The binder covers a groove on dihydrofolate reductase from a Nitrosopumilaceae archaeon, with a floor of β-strands and walls of helices and loops. The starting design is a 69-residue minibinder whose first helix lies in the groove, while its second and third helices meet the rims. All structures and outcomes here are computed predictions that no experiment has checked.

Target sequence: MTKVTAYIASSLDGFIAKEDRSVDWLPENAESGYNDFYKSIDTVIIGKVTYEQILTFGKYPYNDKKSLVFTRTNQNTDENIEFLLDVEKFIESGFPGAGENIWLVGGAQIISAFLKNQAIDEIIISFIPVLLGKGIPLFENIENEIKLELIKTKKYDQLIETHYKVLK

Starting binder sequence: SPSFLFFLFMFYLQIGAEYLSETGPDNPELRELFRRFYDDASDADDDRAAELFREFKREFDELMRELRQ

Here is the predicted structure of the unmutated complex.
């Protein structure tokens, strides 16, 4: 049974970045639920833009996971990386090539596409203890409200992690 | 990579990619800043990674301020 999870960091008031994109607001300590989350997944899904950006910086960080990269063009498969063309077809086909626990890494376009197709099962938000007042919202342009069920919360020093099931 | 700071670096990566697509061609100073942090932090323990991340944050914000001018 496949489960798709979005793991996201946000300000308390629902922004992922300031309008000027400054990053002074981000926490500097390492304590979080991320390590346990990463151990729990077997597959990452990454959009083309995010994937290409990663390759400009160095070694691909998710080598111990199966990777699925959405792109508009066919490419040769790497050992642990498969390139996919069509989000809707992938979902309709039952997530071919994916394991049971999928981390939907991002970016924003791929997360929107999965949300639009009702293909996100769980959302984990790590709330950073700051009010930004404005900025780039975590979610926008949601046409209909989406109901969530709170599964659990966990405190990591000054961070609170909330875990929701997406009701469909 | 299992560290929270690496997760936050990926968060910055999303911001950086968005900026590059809005401003046109690659900014080599941004690319070098991200590459340097990635290289330095990949083998760092938590204390060293936190120190590197603080330095990255200052340099990133200074560069972004200059680019907006």
């Amino acid at each position: 049974m496949t489960k798709v999870t979005a793991y996201i960091a946000s300000s308390l008031d629902g922004f992922i970045a300031k309008e000027d994109r400054s990053v002074d607001w981000l926490p500097e300590n390492a304590e979080s639920g991320y390590n346990d989350f990463y151990k729990s997944i077997d597959t990452v899904i990454i959009g083309k833009v995010t994937y290409e950006q990663i390759l400009t910086f160095g070694k691909y960080p998710y080598n111990d996971k199966k990777s699925l990269v959405f792109t508009r063009t066919n490419q040769n498969t790497d050992e642990n990386i498969e390139f996919l063309l069509d989000v809707e077809k992938f979902i309709e086909s039952g997530f071919p090539g994916a394991g049971e626990n999928i981390w939907l890494v991002g970016g924003a376009q791929i997360i929107s596409a999965f949300l639009k197709n009702q293909a996100i099962d769980e959302i984990i938000i790590s709330f950073i203890p700051v009010l930004l007042g404005k900025g780039i919202p975590l979610f926008e342009n949601i046409e209909n409200e989406i109901k969530l069920e709170l599964i659990k919360t966990k405190k990591y020093d000054q961070l609170i992690e909330t875990h929701y099931k997406v009701l469909k | 990579s299992p560290s929270f700071l690496f997760f936050l670096f990926m968060f910055y990566l999303q911001i950086g990619a968005e900026y590059l697509s809005e401003t046109g061609p690659d900014n080599p100073e941004l690319r070098e800043l991200f590459r340097r942090f990635y290289d330095d932090a990949s083998d760092a323990d938590d204390d060293r990674a936190a120190e590197l991340f603080r330095e990255f944050k200052r340099e990133f914000d200074e560069l972004m301020r200059e680019l907006r001018q």

Each mutant is built on, and compared with, the best design so far, called the template. Edits are always in the binder, and their contact partners are always in the target.

## Mutant 1

What does Met10→Glu + Ala17→Leu do in the first helix? The pair is predicted to be harmless, with no gain. Met10 packs against the target's Ile54, whereas glutamate hydrogen-bonds to Tyr62. Leu17 keeps alanine's contact with Gln53 and also reaches Phe57. Elsewhere, binder Leu13 leaves Ile54 and binder Arg54 loses its salt bridge to Glu28, so gains and losses may cancel. The template stays.

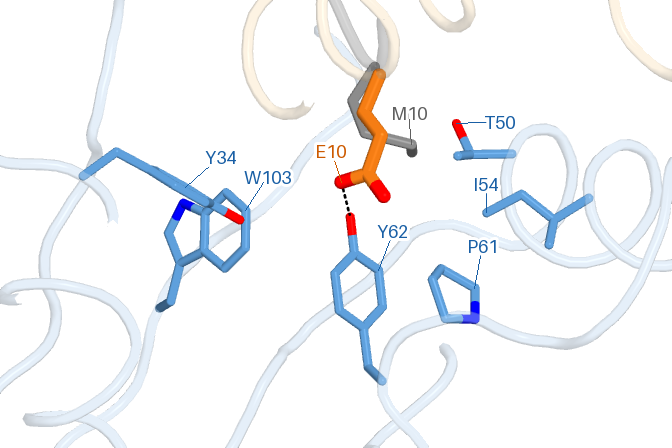
Met10→Glu near target Ile54 and Tyr62, with the old side chain gray, the new one orange and target residues blue. Here and below, any dashes link polar atoms that lie close in one sampled model; some don't hold up in repeat predictions, and the text doesn't count them.

## Mutant 2

How does Phe7→Ser + Leu8→Met fare in the same helix? It is predicted to bind worse and is dropped. Phe7 sits among the target's Tyr7, Ile8, Ala9, Tyr34 and Trp103, and Leu8 rests on Pro27. The mutant cannot be placed reliably. Serine is probably too small and polar for that hydrophobic pocket, though the methionine may contribute.

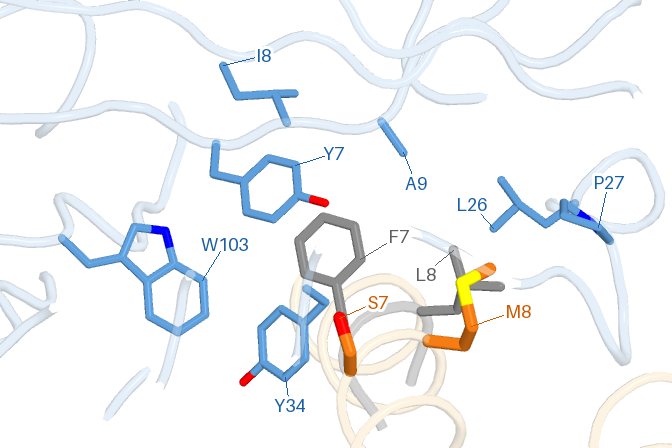
Phe7→Ser + Leu8→Met with target Tyr7, Ala9, Pro27, Tyr34 and Trp103.

## Mutant 3

What about Ala17→Met alone? Predicted binding is essentially unchanged, so the template stands. Methionine meets the target's Gln53 as alanine does, while binder Leu13 slips off Ile54. This first-helix site seems to have room for a longer side chain without rewarding it.

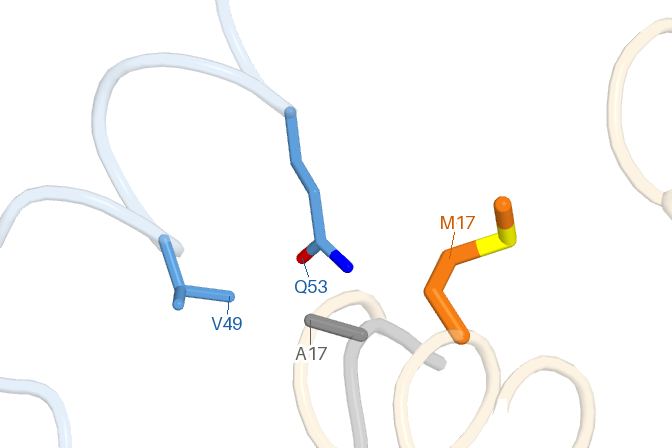
Ala17→Met beside target Val49 and Gln53.

## Mutant 4

What follows from Glu32→Arg + Phe34→Val in the second helix? The mutant is predicted to bind better and becomes the template. Position 32 has no lasting target contact with either charge, and valine lies against the target's Phe57 just as phenylalanine does. Binder Leu13 loses touch with Ile54. A smaller hydrophobic group appears sufficient at 34, but the contacts do not explain the gain.

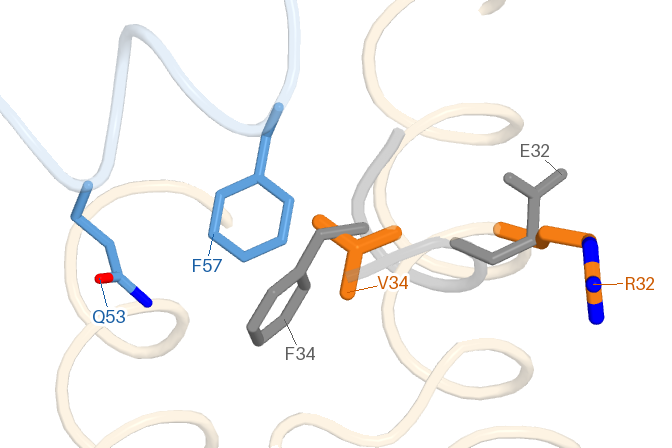
Phe34→Val + Glu32→Arg with target Gln53 and Phe57.

## Mutant 5

How does Phe11→Gln affect the first helix's fit in the groove? It is predicted to be neutral and is not kept. The ring's packing on the target's Ile16 gives way to contact with Ile8 and Ala9, including a hydrogen bond to the Ala9 backbone. Binder Tyr12 gains a hydrogen bond to Arg21 but leaves Leu26. A polar group is plausibly tolerated here because it finds a partner.

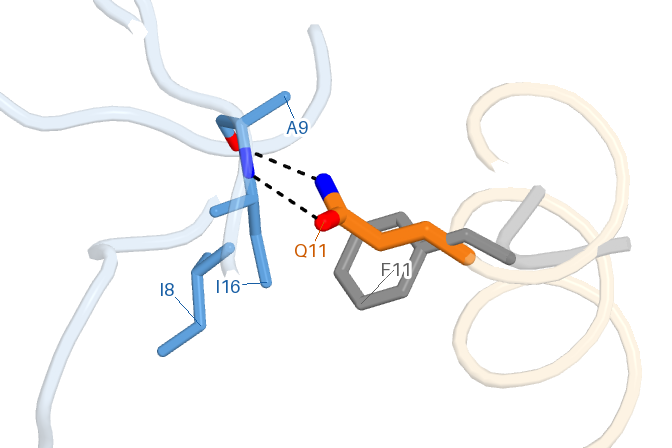
Phe11→Gln with target Ile8, Ala9 and Ile16.

## Mutant 6

What do the added hydroxyls of Phe4→Tyr + Phe60→Tyr do? They are predicted to leave binding about the same, and the template is retained. In the first helix, Tyr4 stays on the target's Ser32 and Leu159, trades Tyr34 for Ala30 and hydrogen-bonds to Ser126. In the third, Tyr60 remains on Val23 and bonds to the Arg21 backbone. Binder Arg35 loses its bond to the Thr56 backbone. New hydrogen bonds may only repay the cost of taking polar groups out of water.

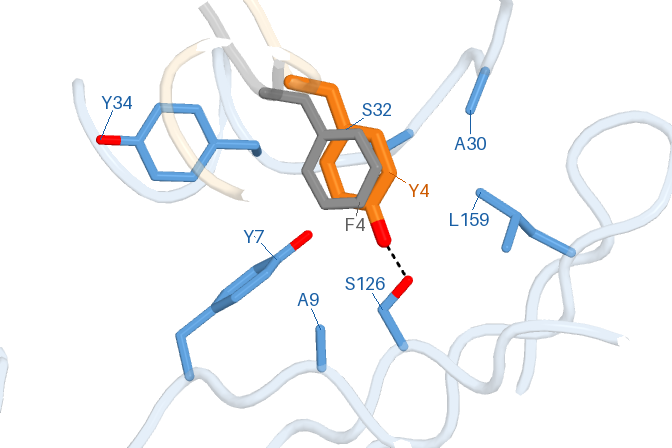
Phe4→Tyr among target Ala30, Ser32, Tyr34, Ser126 and Leu159.

## Mutant 7

How does the third helix respond to Arg54→His + Asp61→Tyr? The pair is predicted to impair binding severely and is discarded. Arg54 forms a salt bridge with the target's Glu28, and Asp61 hydrogen-bonds to the backbone of Val23 and Asp24. The mutant has no dependable binding position. Histidine is shorter and mostly uncharged, and tyrosine likely cannot reproduce aspartate's close grip on the loop, so either could be responsible.

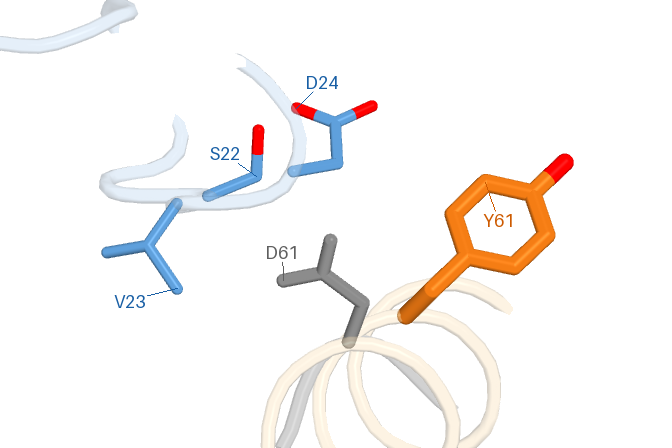
Asp61→Tyr beside target Ser22, Val23 and Asp24.

## Mutant 8

What is the effect of Leu13→Ala in the first helix? This edit is predicted to be helpful and enters the template. Alanine still touches the target's Phe57, as leucine does, while binder Lys57 loses a hydrogen bond to the Asp24 backbone. The contacts show no obvious gain. Perhaps a small, helix-favoring residue lets the binder settle more comfortably against the ring.

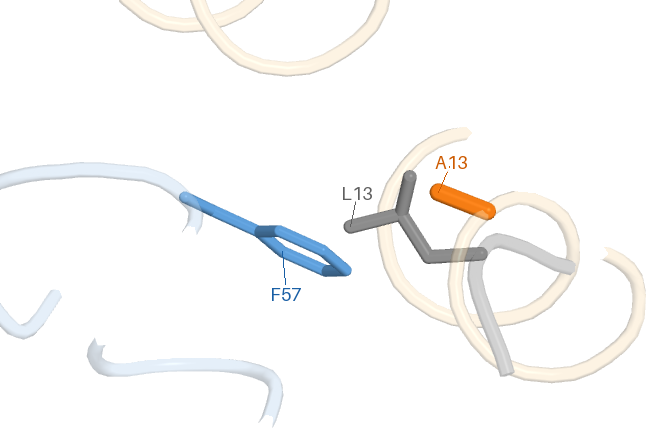
Leu13→Ala next to target Phe57.

## Mutant 9

Where does Met10→Tyr + Ile15→Asp, both in the first helix, lead? It is predicted to bind much worse, and the template is kept. Met10 fits against the target's Ile54, Phe57 and Pro61, and Ile15 lies along Arg21. No trustworthy placement emerges for the mutant. A rigid ring may crowd a site that accepts flexible methionine or glutamate, and aspartate gives up hydrophobic packing and favors helices poorly.

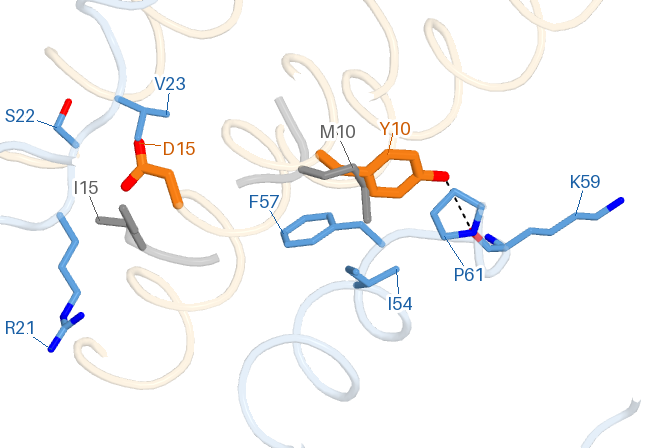
Met10→Tyr + Ile15→Asp with target Arg21, Ile54, Phe57 and Pro61.

## Mutant 10

What happens with Ser3→Trp + Tyr12→Phe? The combination is predicted to be harmful and is set aside. Ser3, just before the first helix, grazes the target's Tyr34 and Asn35. Tyr12, within that helix, hydrogen-bonds to the Ile16 backbone and packs on Ala17, Val23, Trp25 and Leu26. Neither replacement holds a steady contact, and the binder shifts, pulling its Ala13 off Phe57 and its Gln14 off Thr50. The cause could be tryptophan's bulk or a ring left without its anchoring hydroxyl.

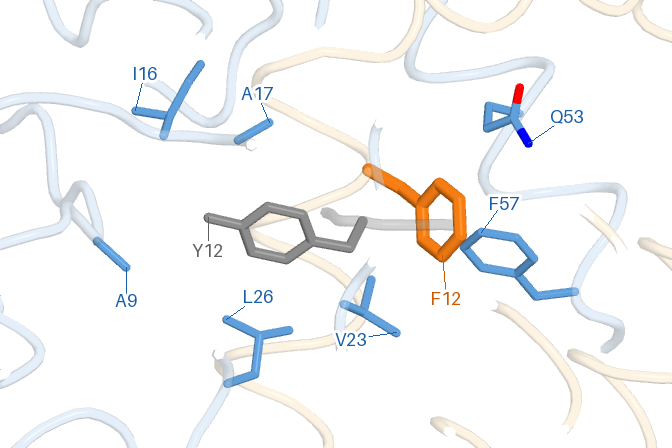
Tyr12→Phe with target Ile16, Ala17, Val23 and Leu26.

## Mutant 11

How does Phe4→Tyr + Tyr19→Phe, at opposite ends of the first helix, compare? It is predicted to improve binding, and both edits are carried forward. Tyr4 keeps most of phenylalanine's packing, including the target's Tyr34 and Leu159, and adds a hydrogen bond to Ser126. Phe19 rests on Arg21 as tyrosine does, and binder Ile15 gains contact with Ala17. The Ser126 bond also appears in mutant 6 without a net benefit, so it cannot simply take the credit.

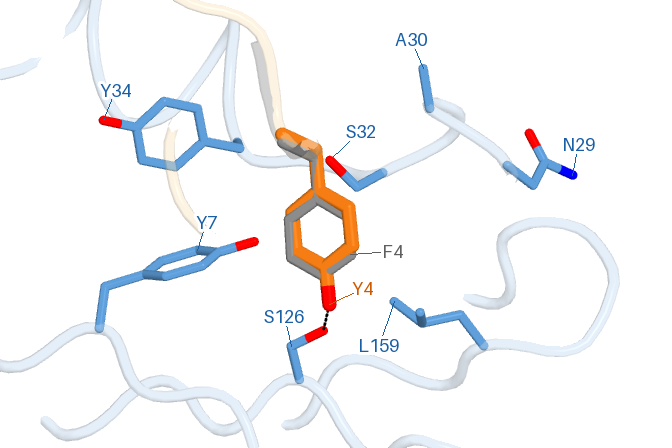
Phe4→Tyr with target Ser32, Tyr34, Ser126 and Leu159.

## Mutant 12

What comes of Phe11→Gln + Tyr12→Ile + Arg31→Ala? This mutant is predicted to bind better and takes over as the template. Gln11 again leaves the target's Ile16 to hydrogen-bond with the Ala9 backbone. Ile12 gives up tyrosine's hydrogen bond and wider reach but retains Val23 and Leu26. In the second helix, Ala31 touches Thr56 as arginine does.

Binder Phe6 and Phe7 pick up Tyr62 and Ile8 respectively, while binder Leu5 leaves the loop from Glu28 to Ala30. Smaller side chains may let the first helix reseat. Gln11 alone is neutral on an earlier template, so the gain belongs to the set.

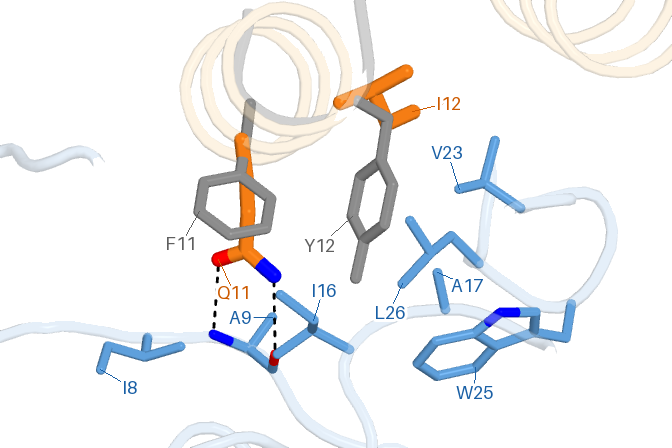
Tyr12→Ile + Phe11→Gln with target Ala9, Ile16, Val23 and Leu26.

## Mutant 13

What is expected of Ser3→Gln + Phe19→His + Lys57→Glu? It is predicted to be very harmful and is not adopted. Ser3 only brushes the target, and Phe19 leans on Arg21. Lys57, in the third helix, forms a salt bridge with Glu28 and hydrogen-bonds to the backbone of Asp24 and Leu26. The mutant's position is too uncertain to read contacts from. Reversing the charge beside this acidic loop is the likeliest cause, although it is not tested alone.

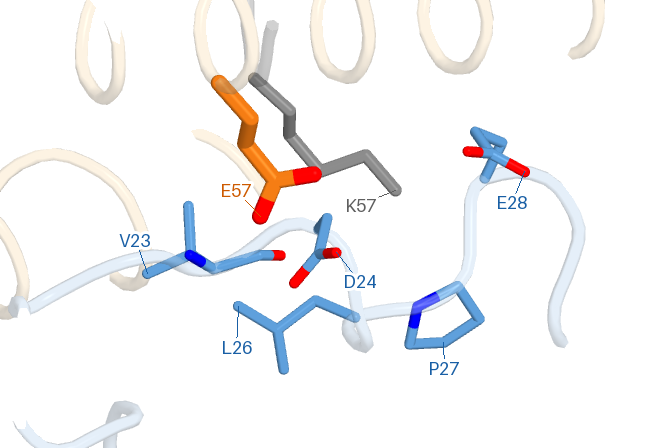
Lys57→Glu laid onto the template's pose, with target Asp24, Leu26 and Glu28.

## Mutant 14

What results from Phe19→Met + Phe53→Gln + Phe60→Leu? Binding is predicted to be far worse, so the template remains. Phe19 covers the target's Arg21, while the third helix sets Phe53 against Pro27 and Glu28, and Phe60 against Val23. Without these rings, no convincing complex forms in the prediction. Their broad faces may support both the target's loop and the binder's own core, but their separate roles are unresolved.

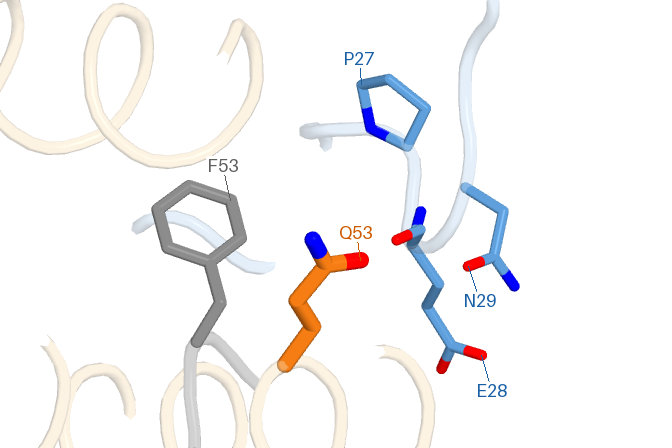
Phe53→Gln beside target Pro27, Glu28 and Asn29.

## Mutant 15

How does Gln11→Phe + Lys57→Phe perform? It is predicted to impair binding greatly and is rejected. Phenylalanine can make neither Gln11's hydrogen bond to the target's Ala9 nor Lys57's polar links to Asp24, Leu26 and Glu28, and the mutant finds no reliable fit. Earlier templates accommodate Phe11, which points toward the lost lysine, though position 11 now has a different neighbor.

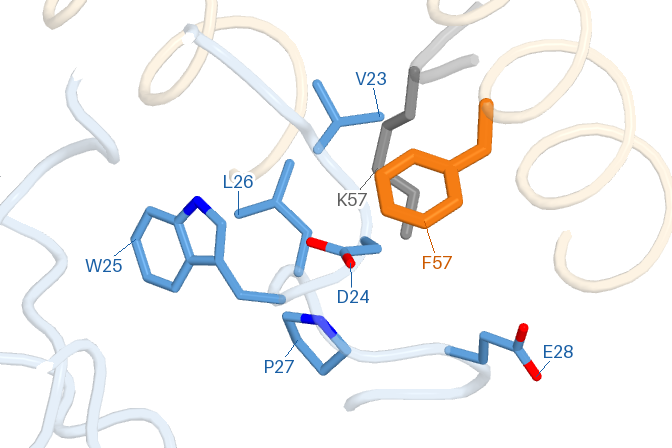
Lys57→Phe with target Val23, Asp24, Leu26 and Glu28.

## Mutant 16

What does Asp39→Glu + Arg68→Gln change? The pair is predicted to be helpful and yields a new template. In the second helix, Asp39 skims the target's Gly58, and glutamate has no steady partner. Near the end of the third helix, Arg68 bonds to the Glu19 backbone but sits close to the positive Arg21. Gln68 instead hydrogen-bonds to Arg21 and the Asp20 backbone, while binder Phe53 loses Pro27. Relief of charge repulsion is a plausible explanation, though the edits are not separated.

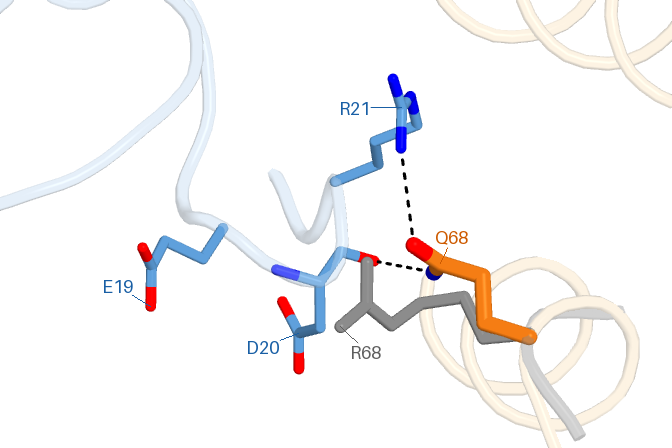
Arg68→Gln with target Glu19, Asp20 and Arg21.

## Mutant 17

What is the outcome of Gln14→Glu + Arg65→Lys? The mutant is predicted to bind worse and goes no further. In the first helix, Glu14 packs on the target's Thr50 and Gly106 like glutamine, but brings a charge with no evident partner. In the third, Lys65 fails to keep arginine's salt bridge to Asp20. Binder Glu18 also leaves Val49. Either conservative-looking edit could account for the decline.

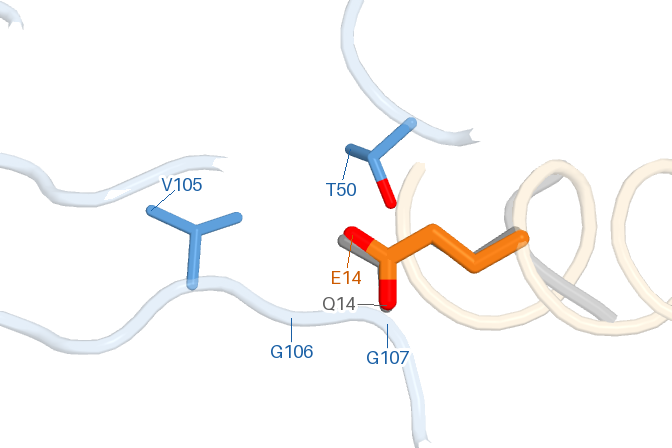
Gln14→Glu with target Thr50, Gly106 and Gly107.

## Mutant 18

Does the shorter acid of Glu18→Asp matter? It is predicted to be harmless, but no better, and the template is unchanged. Aspartate preserves this first-helix position's hydrogen bond to the target's Ala108 backbone while losing the packing on Val49 and Gly107. Binder Ile15 also leaves Arg21. The backbone bond may matter more here than side-chain length.

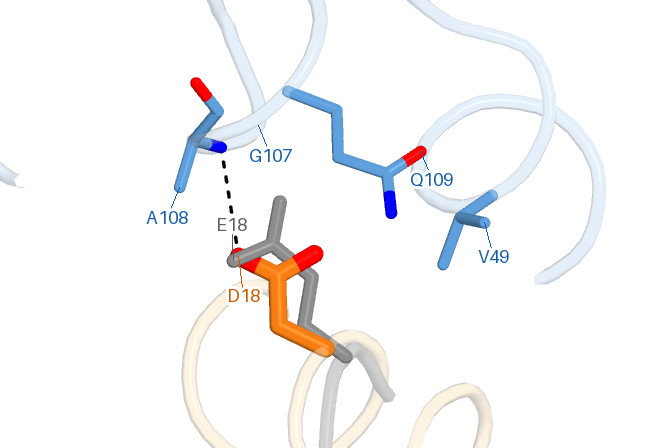
Glu18→Asp with target Val49, Gly107 and Ala108.

## Mutant 19

What about the added acids of Ser3→Asp + Phe19→Glu? They are predicted to impair binding and are left out. Asp3 packs against the target's Tyr34 and Asn35, which serine only grazes, and Glu19 replaces ring packing on Arg21 with a salt bridge. However, binder Pro2, Tyr4 and Glu18 lose Tyr38, Tyr34 and Val49, respectively. The new contacts apparently do not make up for the lost packing.

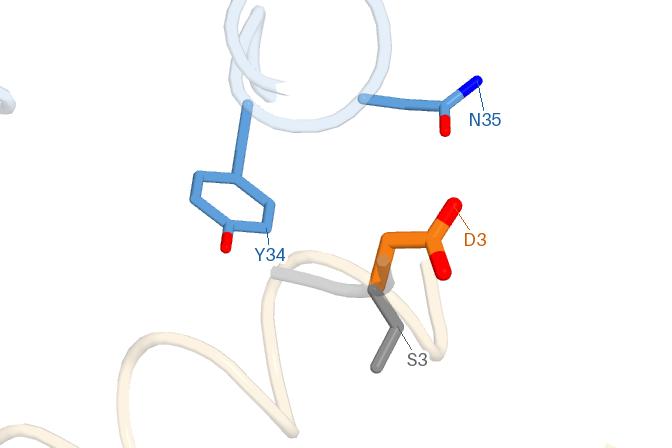
Ser3→Asp beside target Tyr34 and Asn35.

## What this target favors

The best design is mutant 16, which accumulates the edits of mutants 4, 8, 11 and 12 along with its own. It is predicted to bind far better than the starting design, with a confidently modelled interface.

Final binder sequence: SPSYLFFLFMQIAQIGAEFLSETGPDNPELARLVRRFYEDASDADDDRAAELFREFKREFDELMRELQQ

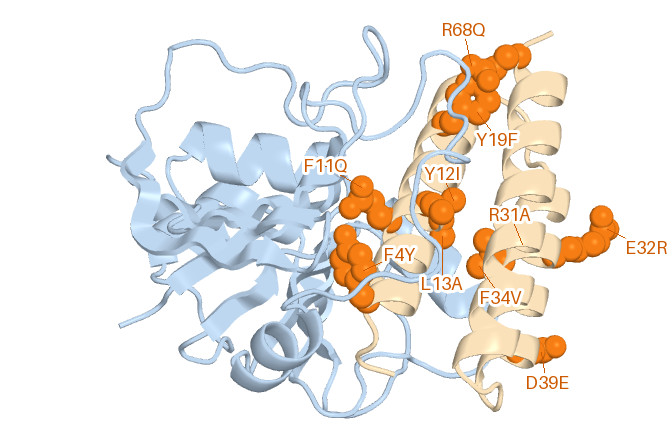
The final complex, with the target pale blue, the binder pale orange and side chains that differ from the start as orange spheres.

In the groove, the predictions favor a first helix with aromatic anchors: Phe7 against the target's Tyr7, Tyr34 and Trp103, and Tyr4 by Ser126 and Leu159. Flexible Met10 and compact, hydrophobic Ile12 and Ile15 line the sides. Polar residues fit where the target's backbone offers a partner, as Ala9 does for Gln11 and Ala108 for an acid at 18. Against the target's Phe57, small Ala13 and Val34 suffice, and extra bulk at binder position 17 brings no predicted benefit.

Along the target's loop from Asp20 to Glu28, the predictions favor positive Lys57 and Arg54 near Glu28, Asp61 on the backbone, Arg65 at Asp20 and neutral Gln68 beside Arg21, supported by rings at binder positions 19, 53 and 60.

They disfavor mutants that shrink Phe7, replace Lys57 or Asp61, strip those rings, or put acids at 14, 15 or 19. These warnings all come from combined edits, so they are less certain for any one position. An added hydrogen bond or salt bridge is not enough to expect better binding, especially when it costs existing packing.